# A nanobody interface on the strands of a bacterial dioxygenase

The target was a bacterial protein containing an Fe2OG dioxygenase domain, a fold associated with iron and 2-oxoglutarate. The site comprised largely hydrophobic strands, an acidic patch and adjoining loops.

Target sequence: MPRQRKNFIHCPESVDHYTCLINRYQTGAGMGLHQDKDEQDLGAPIVSVTLGAPITFLFGGVLRTDKPSRWLLEHGDVVVWGGVSRLYFHGVAPLGKRASHAATGAVRYNLTFRRVVG

The starting binder was a 124-residue nanobody: QVQLQESGGGLVQAGGSLRLSCAASEHIFSSYVLGWFRQAPGKEREFVAAISRGGDVAYYADSVKGRFTISRDNAKRTQYLQMSSLKPEDTAVYYCAARKGIIIRPRASSYDYWGQGTQVTVSS

The two are predicted to dock like this:
Amino acid sequence: MPRQRKNFIHCPESVDHYTCLINRYQTGAGMGLHQDKDEQDLGAPIVSVTLGAPITFLFGGVLRTDKPSRWLLEHGDVVVWGGVSRLYFHGVAPLGKRASHAATGAVRYNLTFRRVVG
Amino acid sequence: QVQLQESGGGLVQAGGSLRLSCAASEHIFSSYVLGWFRQAPGKEREFVAAISRGGDVAYYADSVKGRFTISRDNAKRTQYLQMSSLKPEDTAVYYCAARKGIIIRPRASSYDYWGQGTQVTVSS
């Protein structure tokens, strides 16, 4: 399957392992509403970091049909969700035609940190 | 119409502990992510910690992880910042802040309401 290469980040002083998934978005690229439900430890929150071009983040609810809220995420923005919202549907709207950043051009990177067991 | 009210600041020796409180109106408490920011003289406000509306998710700045704990008490409509192992560099005015929505964002510009601040001074 076409995915960004995963990088595992081990927290040196915490007792748990984390992964860092890197996704790259070019103009017009987005991600439809989905859940991150494949992990064993759903009690740990998701930490998402945006780098580069700004993108609209979509955050819905427990049902795919729930109307998502929309949030502009800019370079350096962090969003964290979990607990009751851990399994909420979320995504990103396609990267806008004029979206860019001096450091990355017309590209957004997303770093998603998730706790993994083992 | 005070929406957020901090208390509990003061003078404390390095290595000591202090607990900050922030009382919030019912609407703010039930509908907003709550957090703490701090501002030292001559610096911009920096994120310290935030807690989700349900209290089930907390996120901390790297500089305070392991030393500070954010929590909330729904019955008292109050959030708390328990500070331990305090250092002189923790000296700042601490602000309670509220952000509409369910997602934690550590960026100050995303917060809608702010308290007046409470001074924390850590002597060496």
């Amino acid at each position: 399957m076409p995915r960004q290469r995963k990088n595992f980040i081990h927290c040196p002083e915490s007792v748990d392992h984390y992964t860092c998934l890197i996704n790259r978005y070019q103009t017009g690229a987005g991600m439809g509403l989905h859940q991150d439900k494949d992990e064993q430890d759903l009690g740990a929150p998701i930490v998402s970091v945006t780098l580069g071009a700004p993108i609209t983040f979509l955050f819905g609810g427990v049902l795919r049909t729930d109307k998502p809220s929309r949030w502009l995420l800019e370079h350096g923005d962090v969003v964290v969700w979990g607990g009751v919202s851990r399994l909420y549907f979320h995504g990103v709207a396609p990267l806008g035609k004029r979206a860019s950043h001096a450091a990355t051009g017309a590209v957004r990177y997303n770093l998603t940190f998730r706790r993994v067991v083992g | 119409q005070v929406q957020l009210q901090e208390s509990g600041g003061g003078l404390v020796q390095a290595g000591g502990s202090l607990r900050l409180s922030c009382a919030a109106s019912e609407h703010i408490f039930s509908s907003y992510v709550l957090g703490w920011f701090r501002q030292a003289p001559g610096k911009e406000r920096e994120f310290v910690a935030a807690i989700s509306r349900g209290g089930d998710v907390a996120y901390y700045a790297d500089s305070v992880k392991g030393r500070f704990t954010i929590s909330r008490d729904n019955a008292k409509r109050t959030q708390y910042l328990q500070m331990s192992s305090l250092k002189p560099e923790d000296t700042a005015v601490y602000y309670c802040a509220a952000r509409k929505g369910i997602i934690i964002r550590p960026r100050a510009s995303s917060y809608d309401y702010w308290g007046q601040g409470t001074q924390v001074t850590v002597s060496s």

Numbering is sequential along each chain and follows no antibody scheme. All structures and effects were computed, and none was confirmed by experiment. Each mutant was built from and compared with the current lead, initially the starting nanobody.

## The CDR3 backbone and its charged contacts

The first mutant combined V57Y in CDR2 with I104P in CDR3, and predicted affinity fell sharply. Binder V57 had rested against target P45 and G82, while I104 made a backbone hydrogen bond with target V80. The mutant could not be placed reliably. Proline lacks an amide hydrogen and may have disrupted that pairing, although the bulky tyrosine could also have contributed.

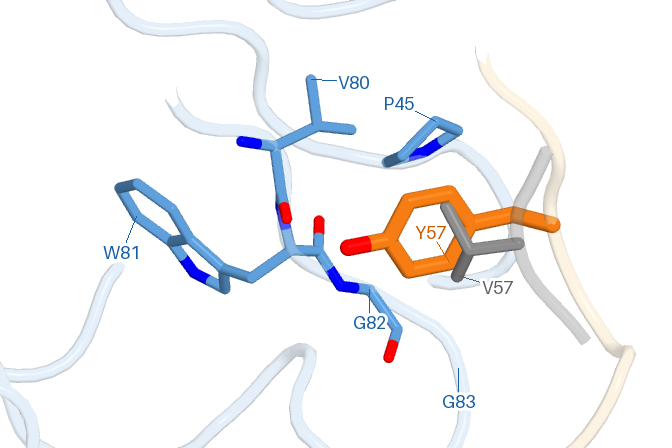
V57Y overlaid on the earlier pose near target P45 and G82, with the old side chain gray, the new one orange and target residues blue. Each close-up shows one of several predicted models, with close polar atoms joined by dashes; only those that persist from model to model count as bonds in the text.

P106N with R107Y, both in CDR3, was predicted to be deleterious. Binder P106 had touched target V78, and R107 had formed salt bridges with target E74 and D77. The new binding mode was uncertain, but tyrosine cannot supply the charge those bridges need.

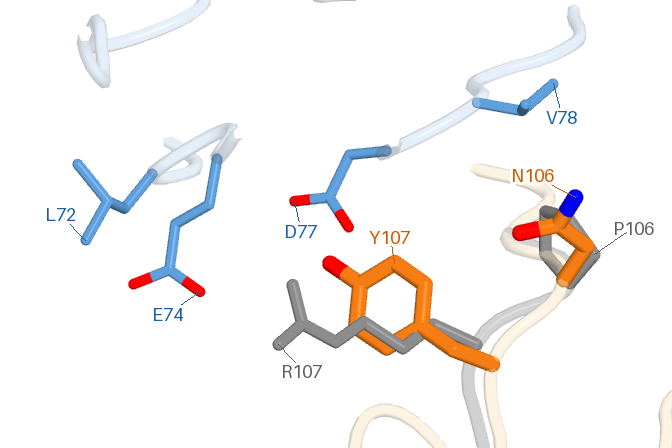
P106N and R107Y overlaid on the earlier pose near target E74, D77 and V78.

D56S in CDR2 together with P106F was predicted to destabilize the complex severely. Binder D56 had lain against target G83 and hydrogen-bonded to the backbone of target V84, while the proline had probably stiffened CDR3 beside target V78. With no dependable structure, the two effects could not be separated.

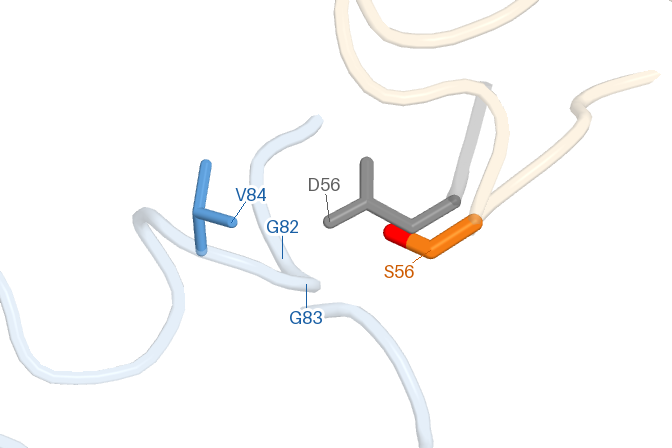
D56S overlaid on the earlier pose beside target G83 and V84.

R99N and R107S in CDR3 brought a large fall in predicted affinity. They removed one arginine lying against target W71 and another paired with target E74 and D77. The pose was again unresolved, though losing charge opposite the acidic patch was a plausible cause.

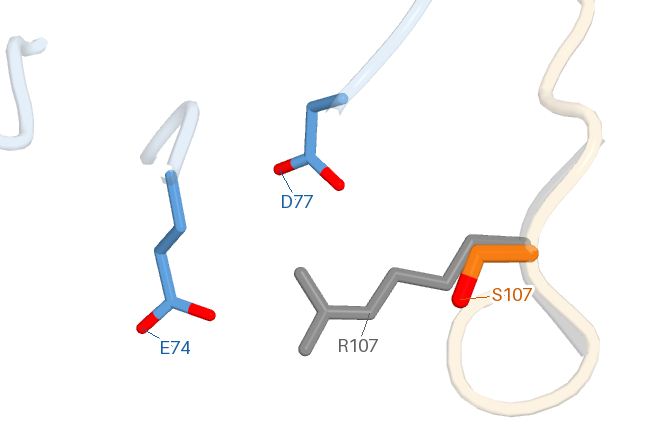
R107S overlaid on the earlier pose opposite target E74 and D77.

## The hydrophobic face and the CDR2 flank

The pairing of R99L with I102P in CDR3 was predicted to be beneficial, and it became the current lead. Binder L99 kept no lasting target contact, while position 102 moved from target F59 and Y88 to target F59 and W71. The nanobody sat differently, with I104 now hydrogen-bonded to the backbone of target V78. The gain may have reflected this rearrangement more than either side chain.

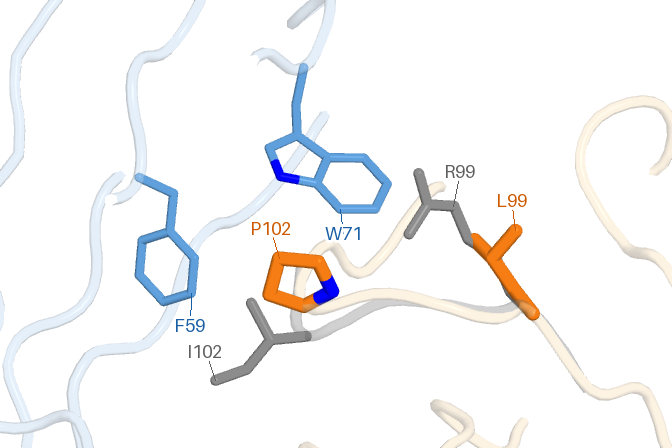
R99L and I102P near target F59 and W71, with the old binder overlaid on the new pose.

With D56S and P102F, predicted affinity rose, and both changes were carried forward. Binder S56 touched target P45, as the aspartate had in this pose. Binder F102 retained target F59 and W71 and also reached target F57 and V79. A large aromatic ring covering this nonpolar face was the likelier explanation, though it was not tested alone.

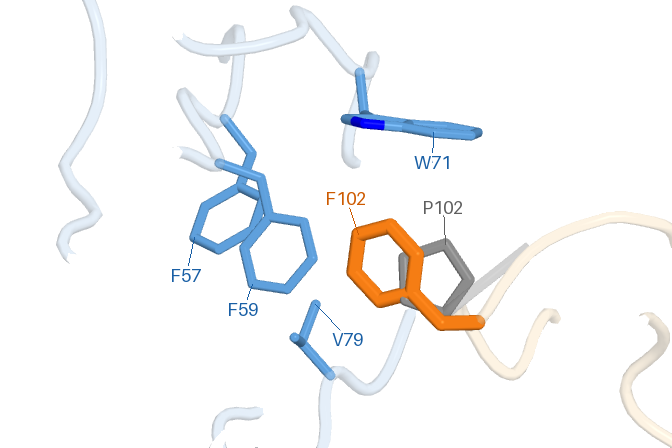
P102F among target F57, F59, W71 and V79.

G54V in CDR2 plus I104V was predicted to be neutral, leaving the current lead in place. Binder V54 gained contact with target G82, and binder Y59 with target V47. Binder V104 preserved the hydrogen bond to target V78, as expected for a bond made by the backbone.

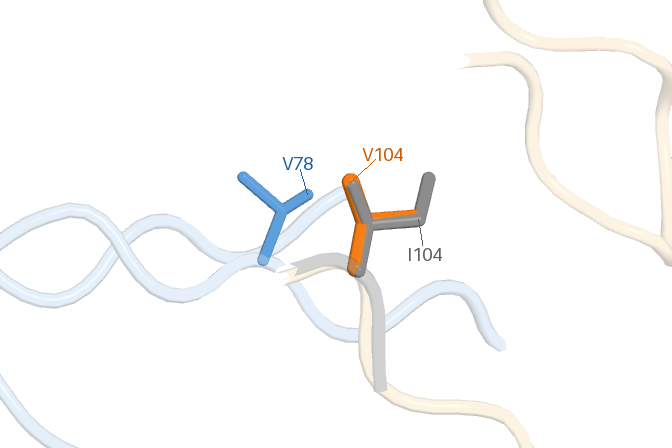
I104V beside target V78.

When I103V accompanied I104V in CDR3, predicted affinity fell steeply. Binder V103 still touched target W71, L73 and D77 and added V79, and the backbone bond at 104 survived, so the contacts did not explain the loss. Since I104V had been tolerated alongside G54V, the shorter side chain at 103 was the stronger suspect.

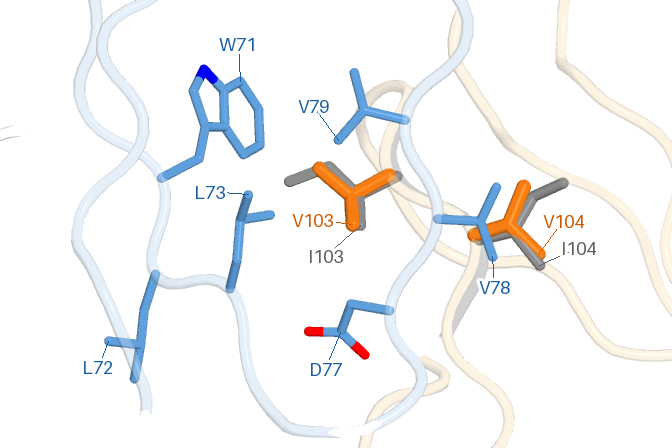
I103V and I104V near target W71, L73, D77, V78 and V79.

S56D and F102I restored two starting residues and were predicted to be strongly deleterious. Where binder S56 had met target P45, D56 only grazed target G82 and G83. Binder I102 kept target F59 and W71 but lost F57 and V79, consistent with a need for broader coverage there.

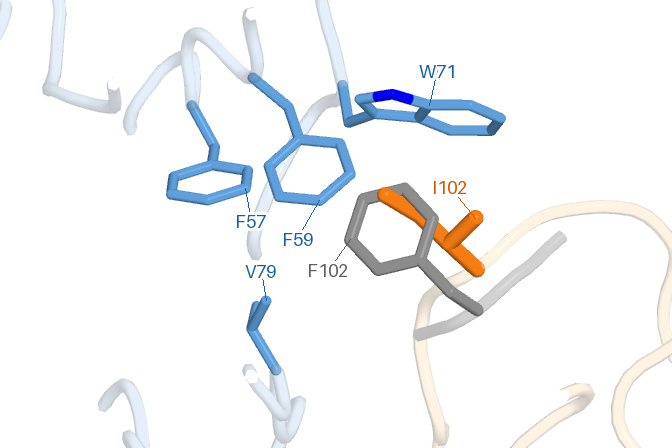
F102I facing target F57, F59, W71 and V79.

The CDR2 changes G54V and Y59F were predicted to stabilize the complex, and this mutant became the current lead. Binder V54 again met target G82. Binder Y59 had touched target F8, I9 and V78, whereas its replacement lay against target V47, V78 and V80. Removing the hydroxyl may have let the ring settle among these valines, although G54V could have shared in the gain.

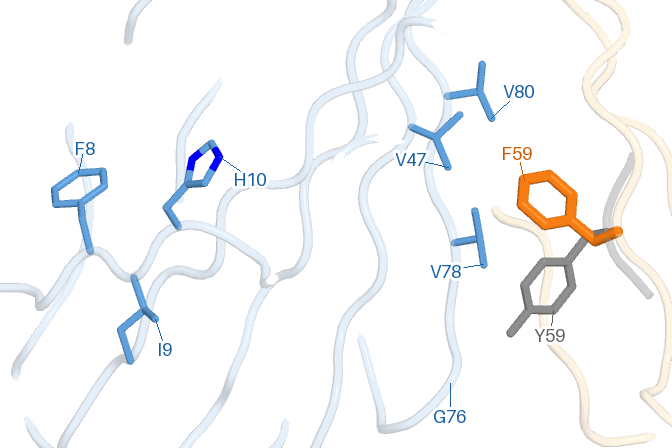
Y59F near target F8, I9, V47, V78 and V80.

Combining F102P with I103V lowered predicted affinity. Binder P102 lost target F57, despite gaining a backbone hydrogen bond with target V80, and V103 kept the isoleucine's partners. Binder V57 also parted from target P45 and V80, suggesting that smaller CDR3 side chains could loosen CDR2.

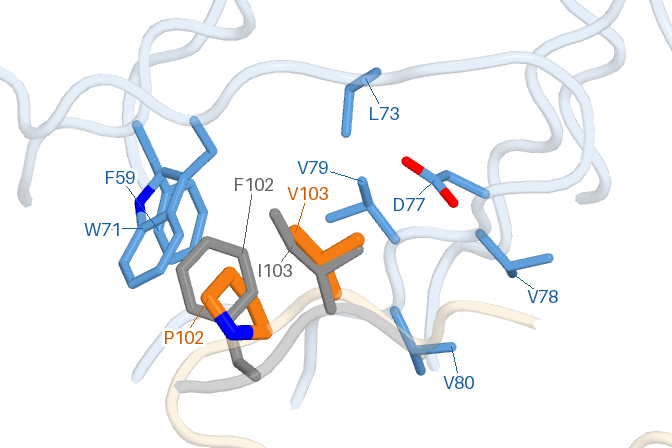
F102P and I103V near target F59, W71, L73, V79 and V80.

## The acidic patch and neighboring strands

P106Q with R107L was predicted to destabilize the complex greatly. Binder P106 had rested on target G76, while R107 had formed salt bridges with target E74 and D77 and a hydrogen bond to the H75 backbone. Neither replacement held a persistent contact, and leucine offered the acidic patch neither charge nor a side-chain donor.

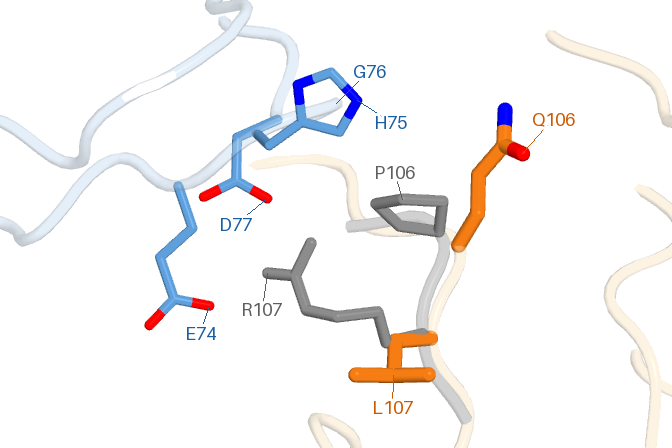
P106Q and R107L beside target E74, H75, G76 and D77.

Predicted affinity fell with F102P and P106R. Binder P102 gave up target F57 and V79, and R106 left target G76 without finding a stable partner. Binder R107 also lost its bond to target H75, hinting that P106 had helped to orient it.

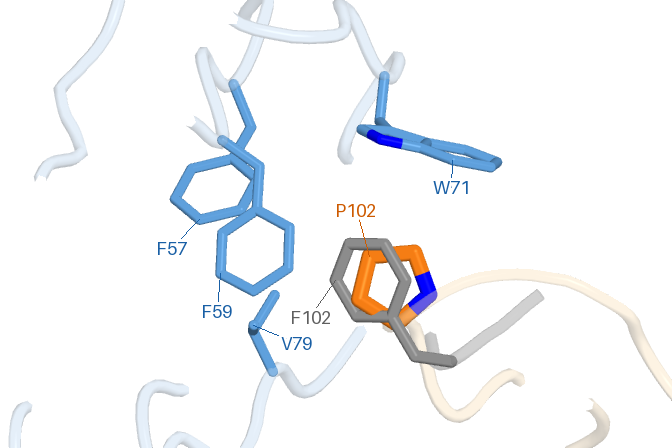
F102P facing target F57, F59, W71 and V79.

A mutant carrying S52I in CDR2 and P106K was predicted to be deleterious. Binder I52 touched target V80 as the serine had, while K106 merely brushed target G76 and D77. Binder F102 gained a backbone bond with target V80 and I103 reached target V79, but binder F59 lost target V80 and R107 lost its bond to target H75. Extra positive charge at 106 again appeared a poor substitute for proline.

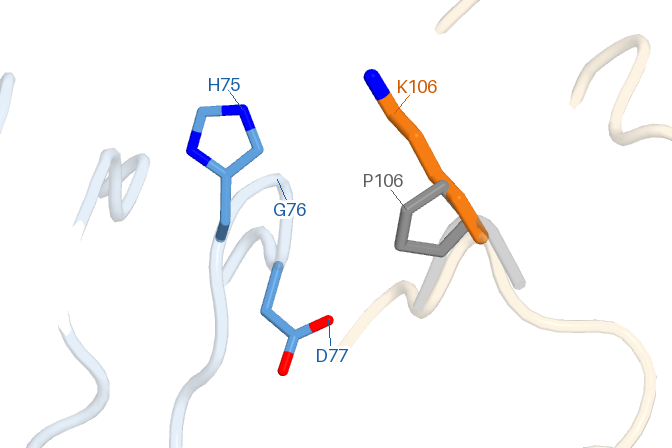
P106K near target H75, G76 and D77.

For F59L with I104K, the fall in predicted affinity was large. Binder F59 had covered target V47, V78 and V80, and I104 had paired with the V78 backbone. No reliable pose emerged. Leucine may have covered the valines less well, or lysine may have been unwelcome beside the nonpolar strand.

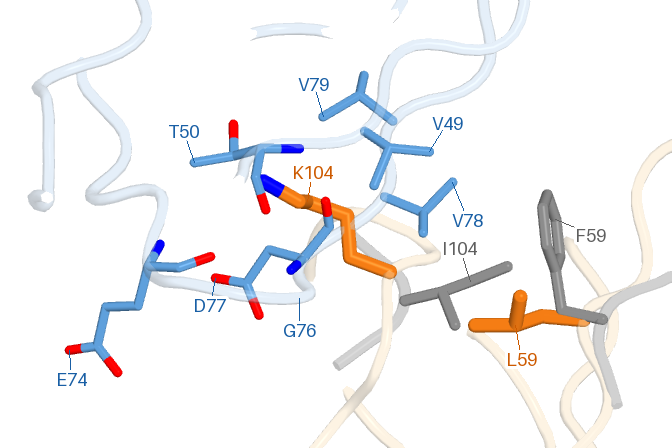
F59L and I104K overlaid on the earlier pose near target D77, V78 and V79.

V54I together with R105Y in CDR3 was predicted to destabilize the complex. Binder I54 stayed against target G82. Binder Y105 still touched target D77 but lacked the arginine's salt bridge to it and hydrogen bond to the target L72 backbone. The pose shifted, separating binder V57 from target P45 and V80, and binder I103 from target D77, perhaps because that polar anchor was gone.

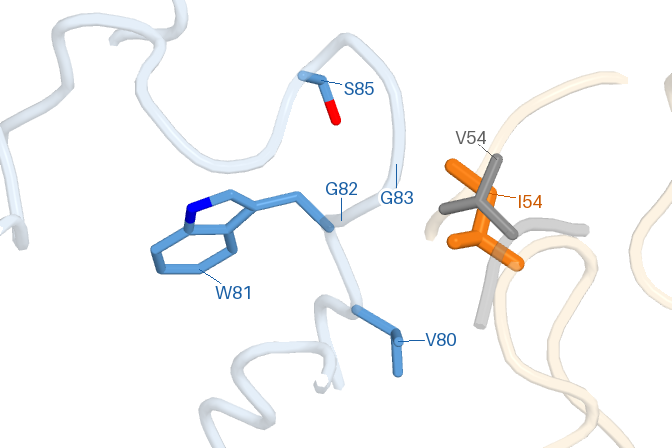
V54I near target V80, G82 and G83.

R105L and P106A were predicted to be severely deleterious. In a different pose, binder L105 turned from target L72 and D77 to W71 and V79. Binder A106 exchanged target G76 for packing and a backbone bond with target V78. These contacts apparently could not replace those of arginine and proline.

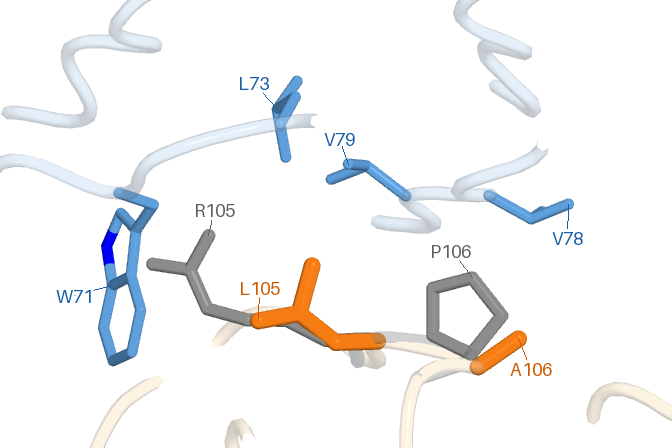
R105L and P106A near target W71, V78 and V79, with the old binder overlaid on the new pose.

## The interface as a whole

The best design carried G54V, D56S, Y59F, R99L and I102F. Its predicted affinity was far above that of the starting nanobody, and its interface was modelled with confidence.

Final sequence: QVQLQESGGGLVQAGGSLRLSCAASEHIFSSYVLGWFRQAPGKEREFVAAISRVGSVAFYADSVKGRFTISRDNAKRTQYLQMSSLKPEDTAVYYCAALKGFIIRPRASSYDYWGQGTQVTVSS

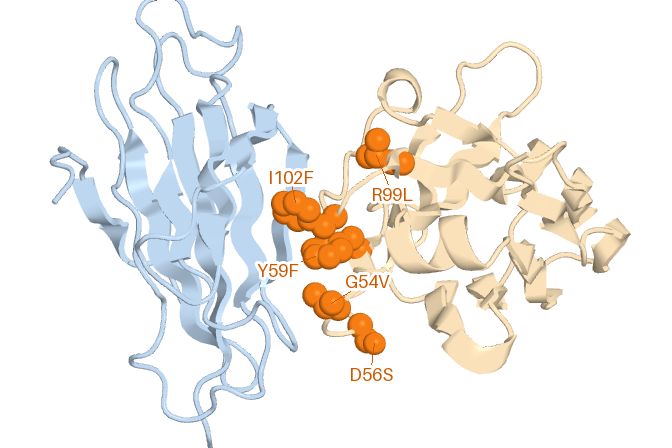
The final complex, with the target pale blue, the binder pale orange and side chains that differ from the start as orange spheres.

Because changes came in pairs, preferences at single positions remained inferences. In CDR3, the predictions favored phenylalanine at binder 102 across target F57, F59, W71 and V79, isoleucine at 103 against target W71 and L73, and isoleucine or valine at 104, pairing through its backbone with target V78. They favored arginines at binder 105 and 107 facing the acidic patch of target E74 and D77, with proline between them. In CDR2, they favored phenylalanine at binder 59 over target V47, V78 and V80, with compact residues nearby: valine at 54 and 57, and serine at 52 and 56.

The predictions argued against smaller side chains at binder 102 or 103, proline or lysine at 104, replacing P106, and removing the positive charge at 105 or 107.